The target is a hemerythrin family protein from Neptuniibacter: MTITSELIWQDQQHQTLFQLIDEIKAEQVDLSTFTRLIDYAEHHFSLEELYMQQLNYPDYEAHFQAHNKFRNELLKMLDGHQEYTPELREMLASFLSEWLKRHIFGVDKRLEAYILASERK

The starting binder is a nanobody: QVQLVESGGGLVQAGGSLRLSCAASGFTIGNHLAAWYRQAPGKEREWVAAIFGSLGSTKYADSVKGRFTISRDNAKNTVYLQMNSLKPEDTAVYYCYVLSSRFYWGQGTQVTVSA

Backbone model:
């Protein structure tokens, strides 16, 4: 079985994202756990963006705009009147888990399929 | 002491420029989300500009796009907001924000733009 190094790192980062998503579902999760997930998600997005550019990925713009939609929604949710309250915790947990899972099983799968189709080269 | 300290605010005429600085002490900004918010009298605080991630991806509110630039200097542990072509509508207290192990907020710096 041959797996490209780009596919391996994406899969490993997806596993890390799922682990962090599970951690934020705990009832007494503190802010630092959310921050670790947010930082890691942005790290993952940045590496995907660089890799898609290196590939000349045809759907780069649509994928990049999906990442920007995440960033925009996060900034709105963290607006300056928010403290770390139970309400914010619930909003962050719901947003992060649902958005990231949809992204991983949606647009990231399209990138994976593109990589696999080009693997013979 | 753990804090964010804004500086660089002041009174400026419309069309002028100001550069705000936000220096962190007691923690490292690094690649964490950093943002500038502002609050005009009688209004809710609103997001203005943000920088985050290892590549320093930036986003701007529509009202400031093309006029404001956020940047980060990790060697100085500082985030900046360059504000050009200022308008009276930009008058507000500007707050620096960093999302780290806690929400870090500065105490704010006043920007007043006269007609």
């Amino acid at each position: 079985m041959t797996i490209t190094s780009e596919l391996i790192w994406q899969d490993q980062q997806h596993q890390t994202l799922f682990q962090l998503i599970d951690e934020i579902k705990a009832e007494q999760v503190d802010l630092s756990t959310f921050t670790r997930l947010i930082d890691y998600a942005e790290h993952h997005f940045s590496l995907e963006e660089l890799y898609m550019q290196q590939l000349n990925y045809p759907d780069y713009e649509a994928h990049f705009q999906a990442h920007n939609k995440f960033r925009n929604e996060l900034l709105k949710m963290l607006d300056g009147h928010q403290e770390y309250t139970p309400e914010l915790r619930e909003m962050l947990a719901s947003f992060l888990s649902e958005w990231l899972k949809r992204h991983i099983f949606g647009v990231d799968k399209r990138l994976e399929a593109y990589i696999l189709a080009s693997e013979r080269k | 002491q753990v804090q964010l300290v804004e500086s660089g605010g002041g009174l400026v005429q419309a069309g002028g420029s100001l550069r705000l600085s936000c220096a962190a002490s007691g923690f490292t900004i690094g690649n964490h989300l950093a943002a500038w918010y502002r609050q005009a009298p009688g209004k809710e605080r609103e997001w203005v500009a943000a920088i985050f991630g290892s590549l320093g991806s930036t986003k701007y509110a529509d009202s400031v796009k093309g006029r404001f630039t956020i940047s980060r200097d990790n060697a100085k542990n500082t985030v900046y907001l360059q504000m050009n072509s200022l308008k009276p509508e930009d008058t507000a207290v500007y707050y620096c924000y960093v999302l780290s192990s806690r929400f870090y907020w500065g105490q704010g710096t006043q920007v007043t733009v006269s007609a």

The site is mostly helical, taking in the target's Leu31 to Glu49 and Asn68 to Leu78, along with the loop from Asp79 to Tyr84 and nearby Leu88. The nanobody meets it with all three CDR loops and part of its framework. Numbering runs sequentially along each chain, without an antibody scheme. All structures and binding outcomes here are computed, and none has been measured.

## Mutant 1: Y97H

Relative to the running best, Y97H makes a binder predicted to be about equivalent. Tyr97, in CDR3, only grazes the target's Leu78, and histidine finds no lasting partner. There seems to be little to lose, and the starting design stays.

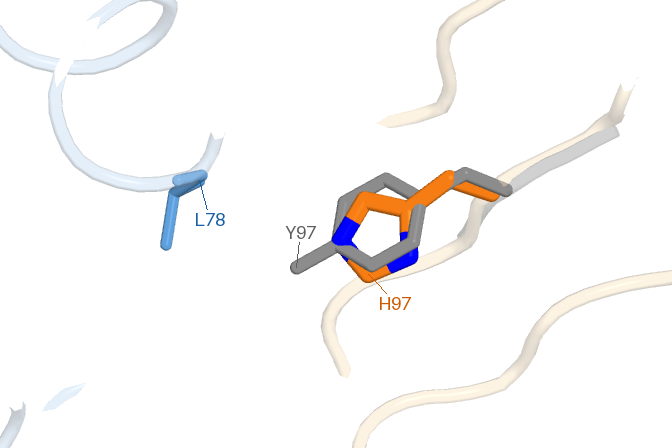
Y97H beside the target's Leu78, with the old side chain in gray, the new one in orange and target residues in blue. The close-ups each come from a single predicted structure, whose polar contacts are dashed; the discussion ignores those that don't recur across predictions.

## Mutant 2: F52G and F103L

Predicted binding by the F52G, F103L variant resembles that of the running best. Glycine in CDR2 gives up Phe52's packing against the target's Glu42, Arg71 and Leu75, while leucine in CDR3 keeps Phe103's contacts with the target's Leu31 and Glu83. New hydrogen bonds from the binder's Ser54 and Ser57 may compensate. Neither replacement is kept.

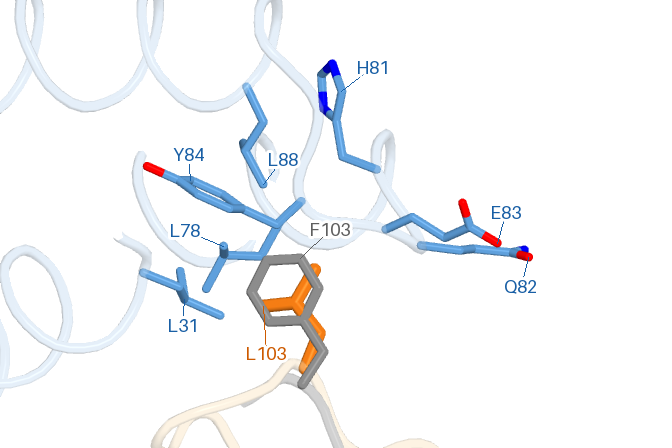
F103L among target residues including Leu31, Glu83 and Leu88.

## Mutant 3: F103A

In the F103A variant, predicted recognition of the target is far poorer than in the running best, and no reliable binding arrangement emerges. Phe103 fills a patch formed by the target's Leu31, Leu78, Gln82, Glu83 and Leu88. Alanine's methyl group is probably too small to cover it.

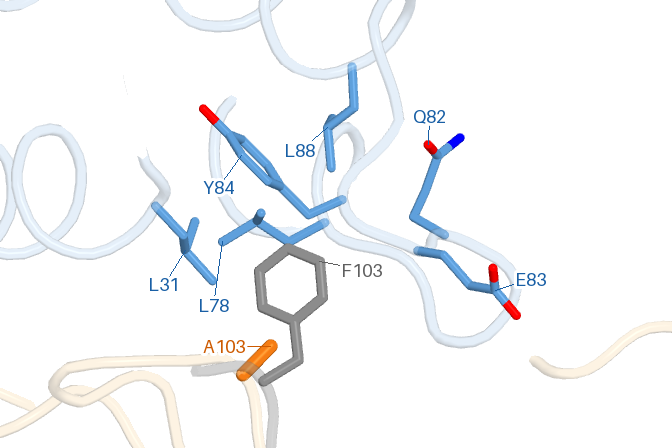
F103A laid onto the earlier design's pose, near the target's Leu31, Leu78 and Leu88.

## Mutant 4: L99M and F103Y

If L99M and F103Y are introduced, the computed verdict is severe impairment, with no trustworthy placement of the binder. Leu99 in CDR3 had rested against the target's Leu31 and Thr35. Methionine is longer and more flexible, and tyrosine brings a hydroxyl to the leucine-rich patch around position 103. Either could be responsible.

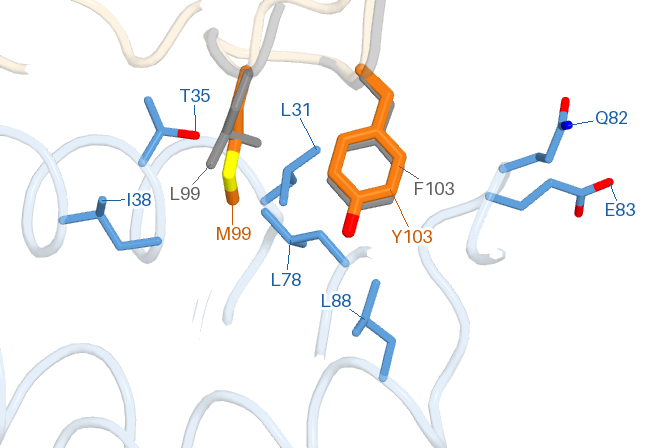
F103Y and L99M near the target's Leu31, Thr35, Leu78 and Leu88.

## Mutant 5: K59R and R102S

Computationally, the binder carrying K59R and R102S binds more favorably than the running best. In CDR2, Lys59 lay against the target's Arg71, Asn72 and Leu75. Arginine lies along Asn68 and Arg71 and hydrogen-bonds to Asn72, an amide well suited to its guanidinium group. Binder position 102 only brushes the target's Leu31 either way. The new bond is a plausible cause, though the replacements are not separated, and both are carried forward.

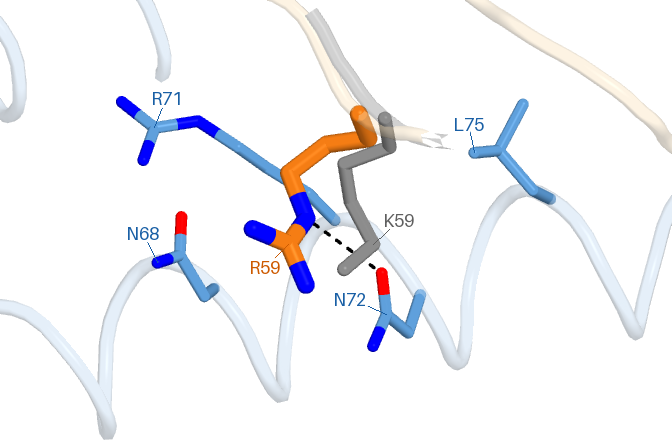
K59R beside the target's Asn68, Arg71, Asn72 and Leu75.

## Mutant 6: G53K and S101R

Relative to the running best, G53K with S101R is predicted to make a poorer binder. Lys53 in CDR2 merely skims the target's Glu42, as glycine did, and Arg101 in CDR3 stays at the fringe of the target's Leu31 and Ser32. Neither charge finds a firm partner, and the binder's Leu99 loses touch with the target's Thr35.

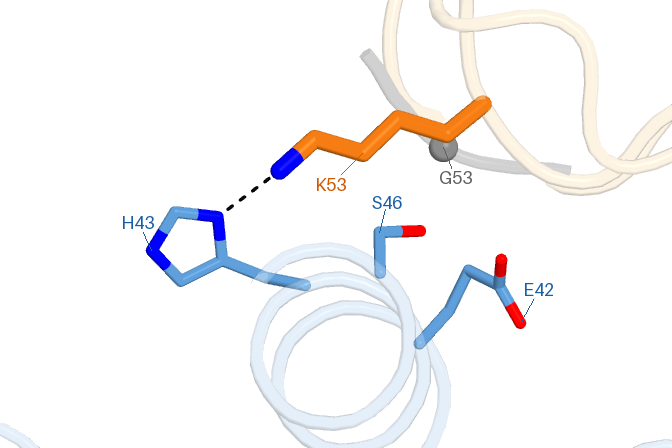
G53K near the target's Glu42, His43 and Ser46.

## Mutant 7: L99V

Modelled binding by the L99V variant is on a par with the running best. The shorter valine still meets the target's Leu31 but no longer reaches Thr35. Elsewhere, new hydrogen bonds appear as some framework contacts fade, perhaps evening things out. Leu99 stays.

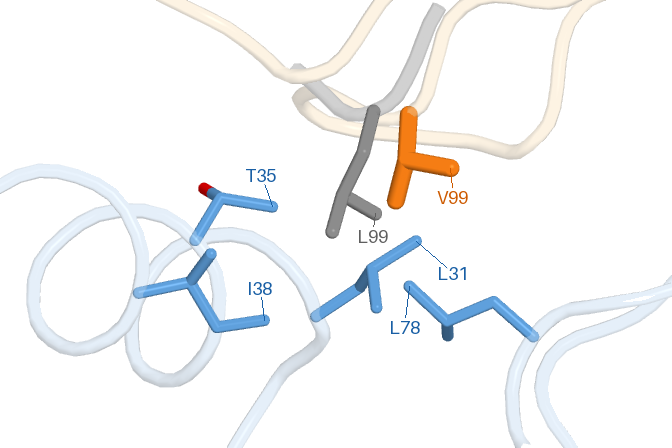
L99V near the target's Leu31, Thr35, Ile38 and Leu78.

## Mutant 8: A50R and S100Y

With A50R and S100Y, predicted recognition falls far below the running best, and the binder cannot be placed with confidence. Ala50 in CDR2 sat against the target's Leu75, where a long, charged arginine is probably hard to fit. Ser100 in CDR3 bonded through its backbone to the target's Thr35, and the bulky tyrosine may share the blame.

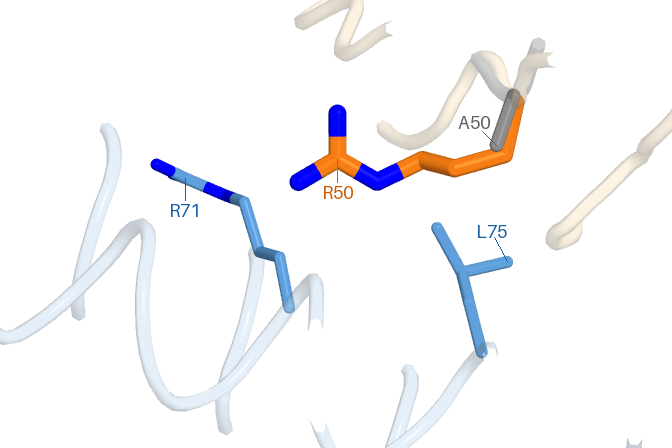
A50R laid onto the earlier design's pose, beside the target's Arg71 and Leu75.

## Mutant 9: F52D

Introducing F52D brings a large predicted impairment. Aspartate loses the ring's packing against the target's Arg71 and Leu75 and puts a negative charge close to the target's Asp39 and Glu42. Since glycine was tolerated here alongside F103L, repulsion is a likelier explanation than the missing ring alone.

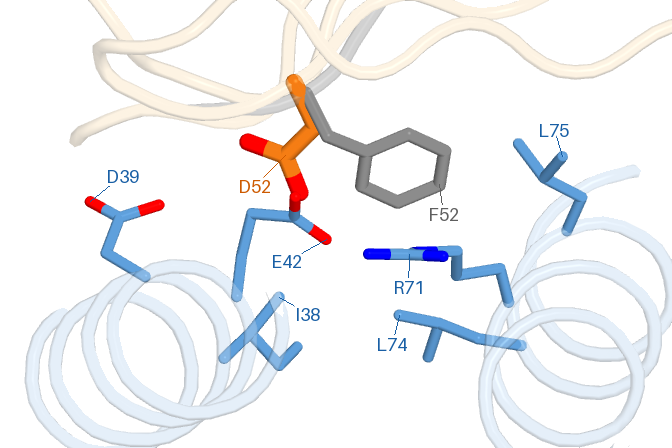
F52D near the target's Asp39, Glu42, Arg71 and Leu75.

## Mutant 10: L33Q

Computationally, the binder carrying L33Q compares unfavorably with the running best. Leu33 in CDR1 nestles against the target's Leu75, whereas glutamine makes only glancing contact there and with Asp39, Leu74 and Leu78. A polar amide seems a poor match for this largely greasy surface.

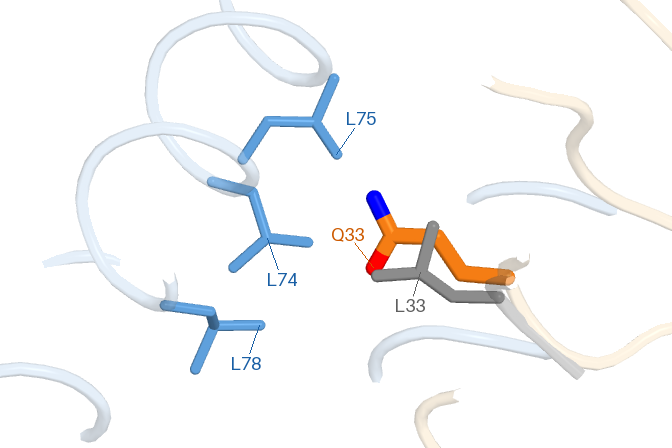
L33Q beside the target's Leu74, Leu75 and Leu78.

## Mutant 11: L55S and L99I

Relative to the running best, L55S with L99I gives a binder expected to be about equivalent. Serine in CDR2 largely lets go of the target's Ser46 and Leu50, which Leu55 had covered. Ile99 keeps the target's Leu31 and trades Thr35 for Leu78, as a similar hydrophobic side chain readily might. The pair is not kept.

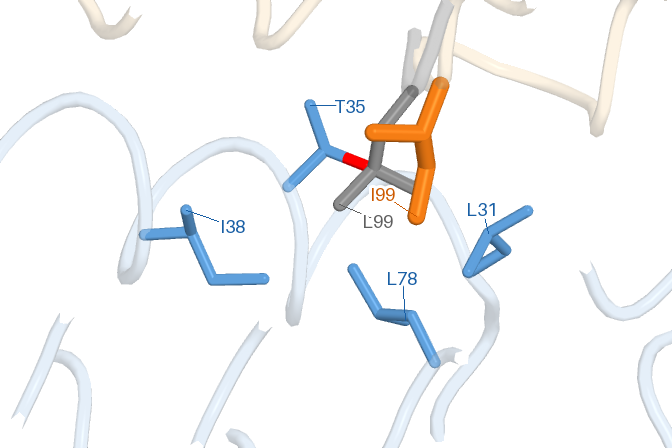
L99I among the target's Leu31, Thr35, Ile38 and Leu78.

## Mutant 12: L55G

Predicted binding by the L55G variant surpasses that of the running best. Glycine makes no steady contact with the target, so the gain is probably indirect. The binder's Ser57 settles against the target's Arg71, and framework Tyr37 shifts its hydrogen bond from the backbone of the target's Leu75 to that of Gly80. A more pliable CDR2 may let the binder seat differently. L55G is carried forward.

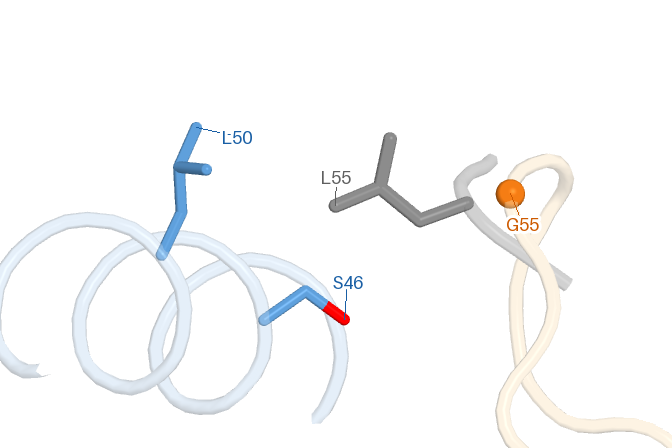
L55G near the target's Ser46 and Leu50.

## Mutant 13: L33R and S100E

In the L33R, S100E variant, computed recognition is far poorer than in the running best. Arg33 still lies against the target's Leu75 and Glu100 keeps the backbone bond to Thr35, so these contacts explain little. Placing a charge against leucine may be costly, and the binder's Phe52 loses Leu75, but neither replacement is isolated.

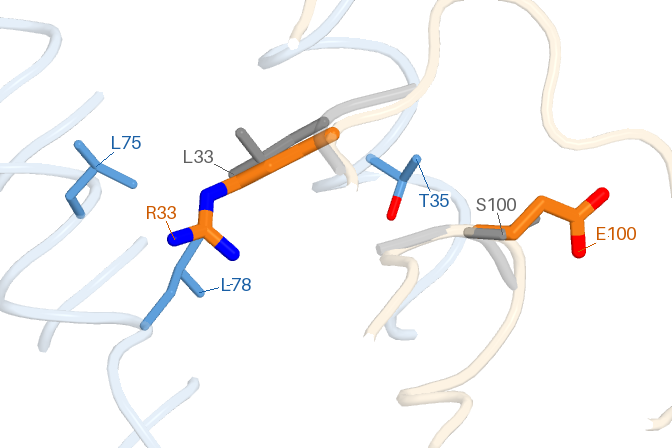
L33R and S100E near the target's Thr35, Leu75 and Leu78.

## Mutant 14: S57Y and S100L

If S57Y and S100L go in, the prediction is a steep drop in binding. Tyrosine in CDR2 still touches the target's Arg71 but loses serine's hydrogen bond to it, while Leu100 retains the backbone bond to the target's Thr35. The binder's Tyr37 and Arg59 also shed contacts, suggesting that added bulk at one position or both disturbs the fit.

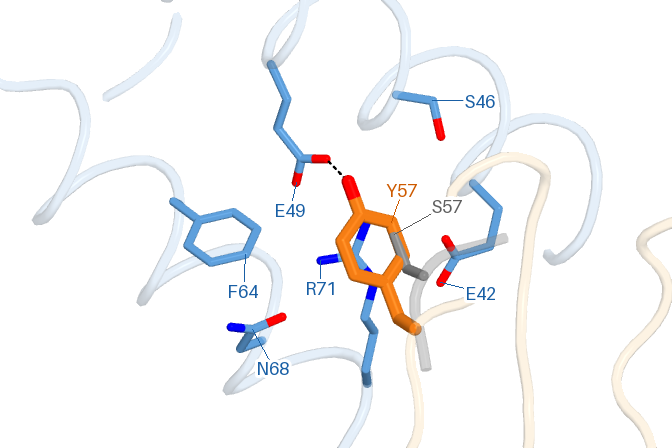
S57Y among target residues including Glu42, Ser46 and Arg71.

## Mutant 15: G53R and S57K

Computationally, the binder carrying G53R and S57K fares much worse than the running best. Arg53 now reaches the target's Glu42 and His43, and Lys57 swaps the hydrogen bond to the target's Arg71 for a salt bridge with Glu49. These attractive contacts do not explain the loss. Long side chains may crowd CDR2, or Lys57 may sit uneasily against the like-charged Arg71.

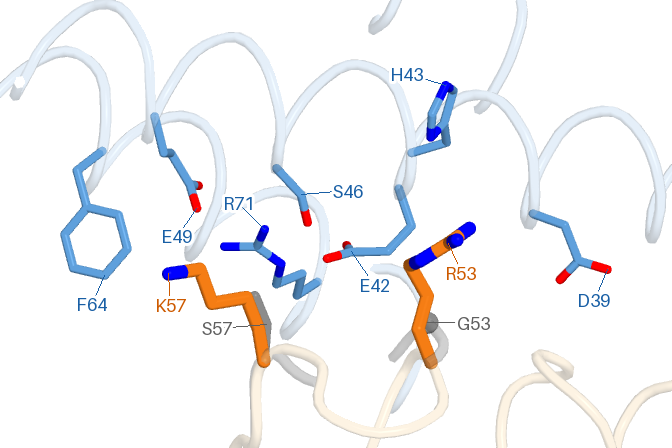
S57K and G53R near the target's Glu42, His43, Glu49 and Arg71.

## Mutant 16: Y97F and F103L

Relative to the running best, Y97F with F103L makes a better predicted binder. Lacking the hydroxyl, Phe97 presses against the target's Leu78, which tyrosine only grazed. Leu103 covers most of the old patch, giving up the target's Tyr84, and framework Arg45 gains a salt bridge to the target's Asp79. Closer hydrophobic packing may help, though the credit cannot be divided. Both replacements are carried forward.

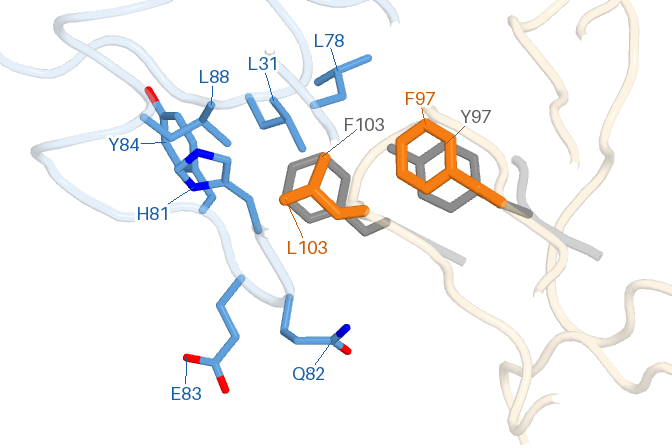
F103L and Y97F near the target's Leu31, Leu78, His81 and Leu88.

## Mutant 17: R59K and L103P

Predicted binding by the R59K, L103P variant trails that of the running best. Lys59 gains a salt bridge to the target's Glu49, but loses the bond to Asn72 and holds its charge near Arg71. Pro103 loses the target's Leu31. The hydrogen bonds from the binder's His32 and Ser100 to the target's Asp39 and Thr35 also vanish, suggesting a looser hold on that helix.

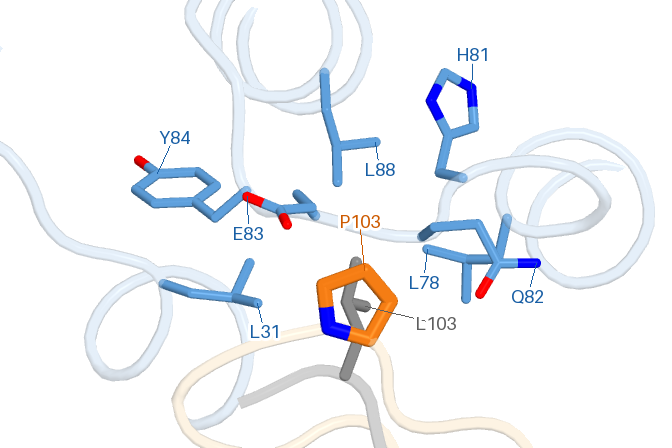
L103P near the target's Leu31, His81, Tyr84 and Leu88.

## Mutant 18: S100V

In the S100V variant, modelled recognition is about equal to that of the running best. The bond to the target's Thr35 comes from the binder's backbone, so valine can keep it, although neighboring Leu99 slips off the target's Ile38. Ser100 stays.

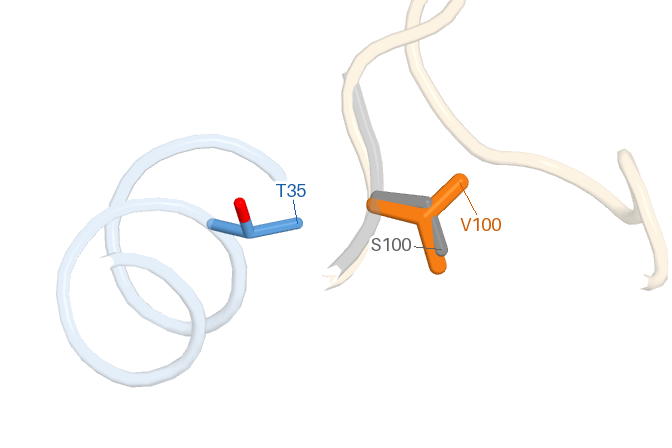
S100V beside the target's Thr35.

## Mutant 19: F97Y and S100G

With F97Y and S100G, the computed verdict is impairment. Gly100 keeps the backbone bond to the target's Thr35, but Tyr97 again only brushes Leu78, and the salt bridge from the binder's Arg45 to the target's Asp79 disappears. This fits a preference for phenylalanine at 97, though glycine's flexibility may also contribute.

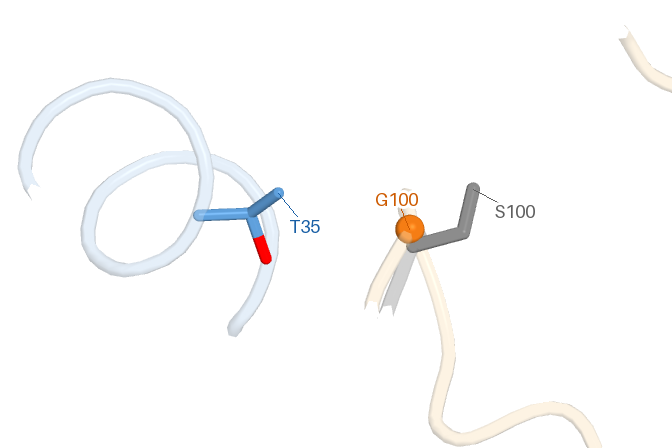
S100G beside the target's Thr35.

## What the predictions favor

The best design carries L55G, K59R, Y97F, R102S and F103L. It has a confidently modelled interface and is predicted to bind far better than the start.

Its sequence is: QVQLVESGGGLVQAGGSLRLSCAASGFTIGNHLAAWYRQAPGKEREWVAAIFGSGGSTRYADSVKGRFTISRDNAKNTVYLQMNSLKPEDTAVYYCFVLSSSLYWGQGTQVTVSA

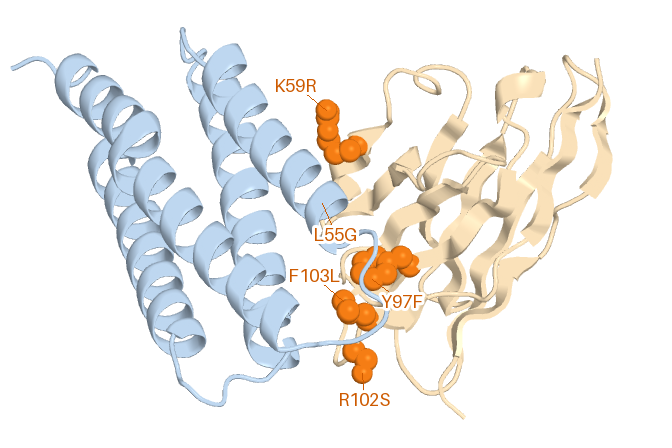
The final complex, with the target in pale blue, the binder in pale orange and side chains that differ from the start as orange spheres.

The predictions favor hydrophobic cover for the target's leucines. The binder's Leu33, Ala50, Phe52 and Trp47 gather around Leu75, while Phe97, Leu99 and Leu103 cover Leu31, Leu78 and Leu88. Position 99 tolerates valine or isoleucine, and 103 suits leucine or phenylalanine.

Polar contacts surround this core, with the binder's His32 bonding to the target's Asp39, Arg59 to Asn72 and Arg45 to Asp79. The binder's backbone at 100 holds the target's Thr35 with either serine or valine. Small residues are favored along CDR2, namely glycine at 53 and 55 and serine at 57.

The clearest things to avoid in the binder are a negative charge at 52, a polar side chain at 33 and one as small as alanine at 103. Large or charged residues at 50, 53, 57 and 100 are also suspect, though they appear only in paired replacements. Even a new salt bridge is no guarantee of better predicted binding.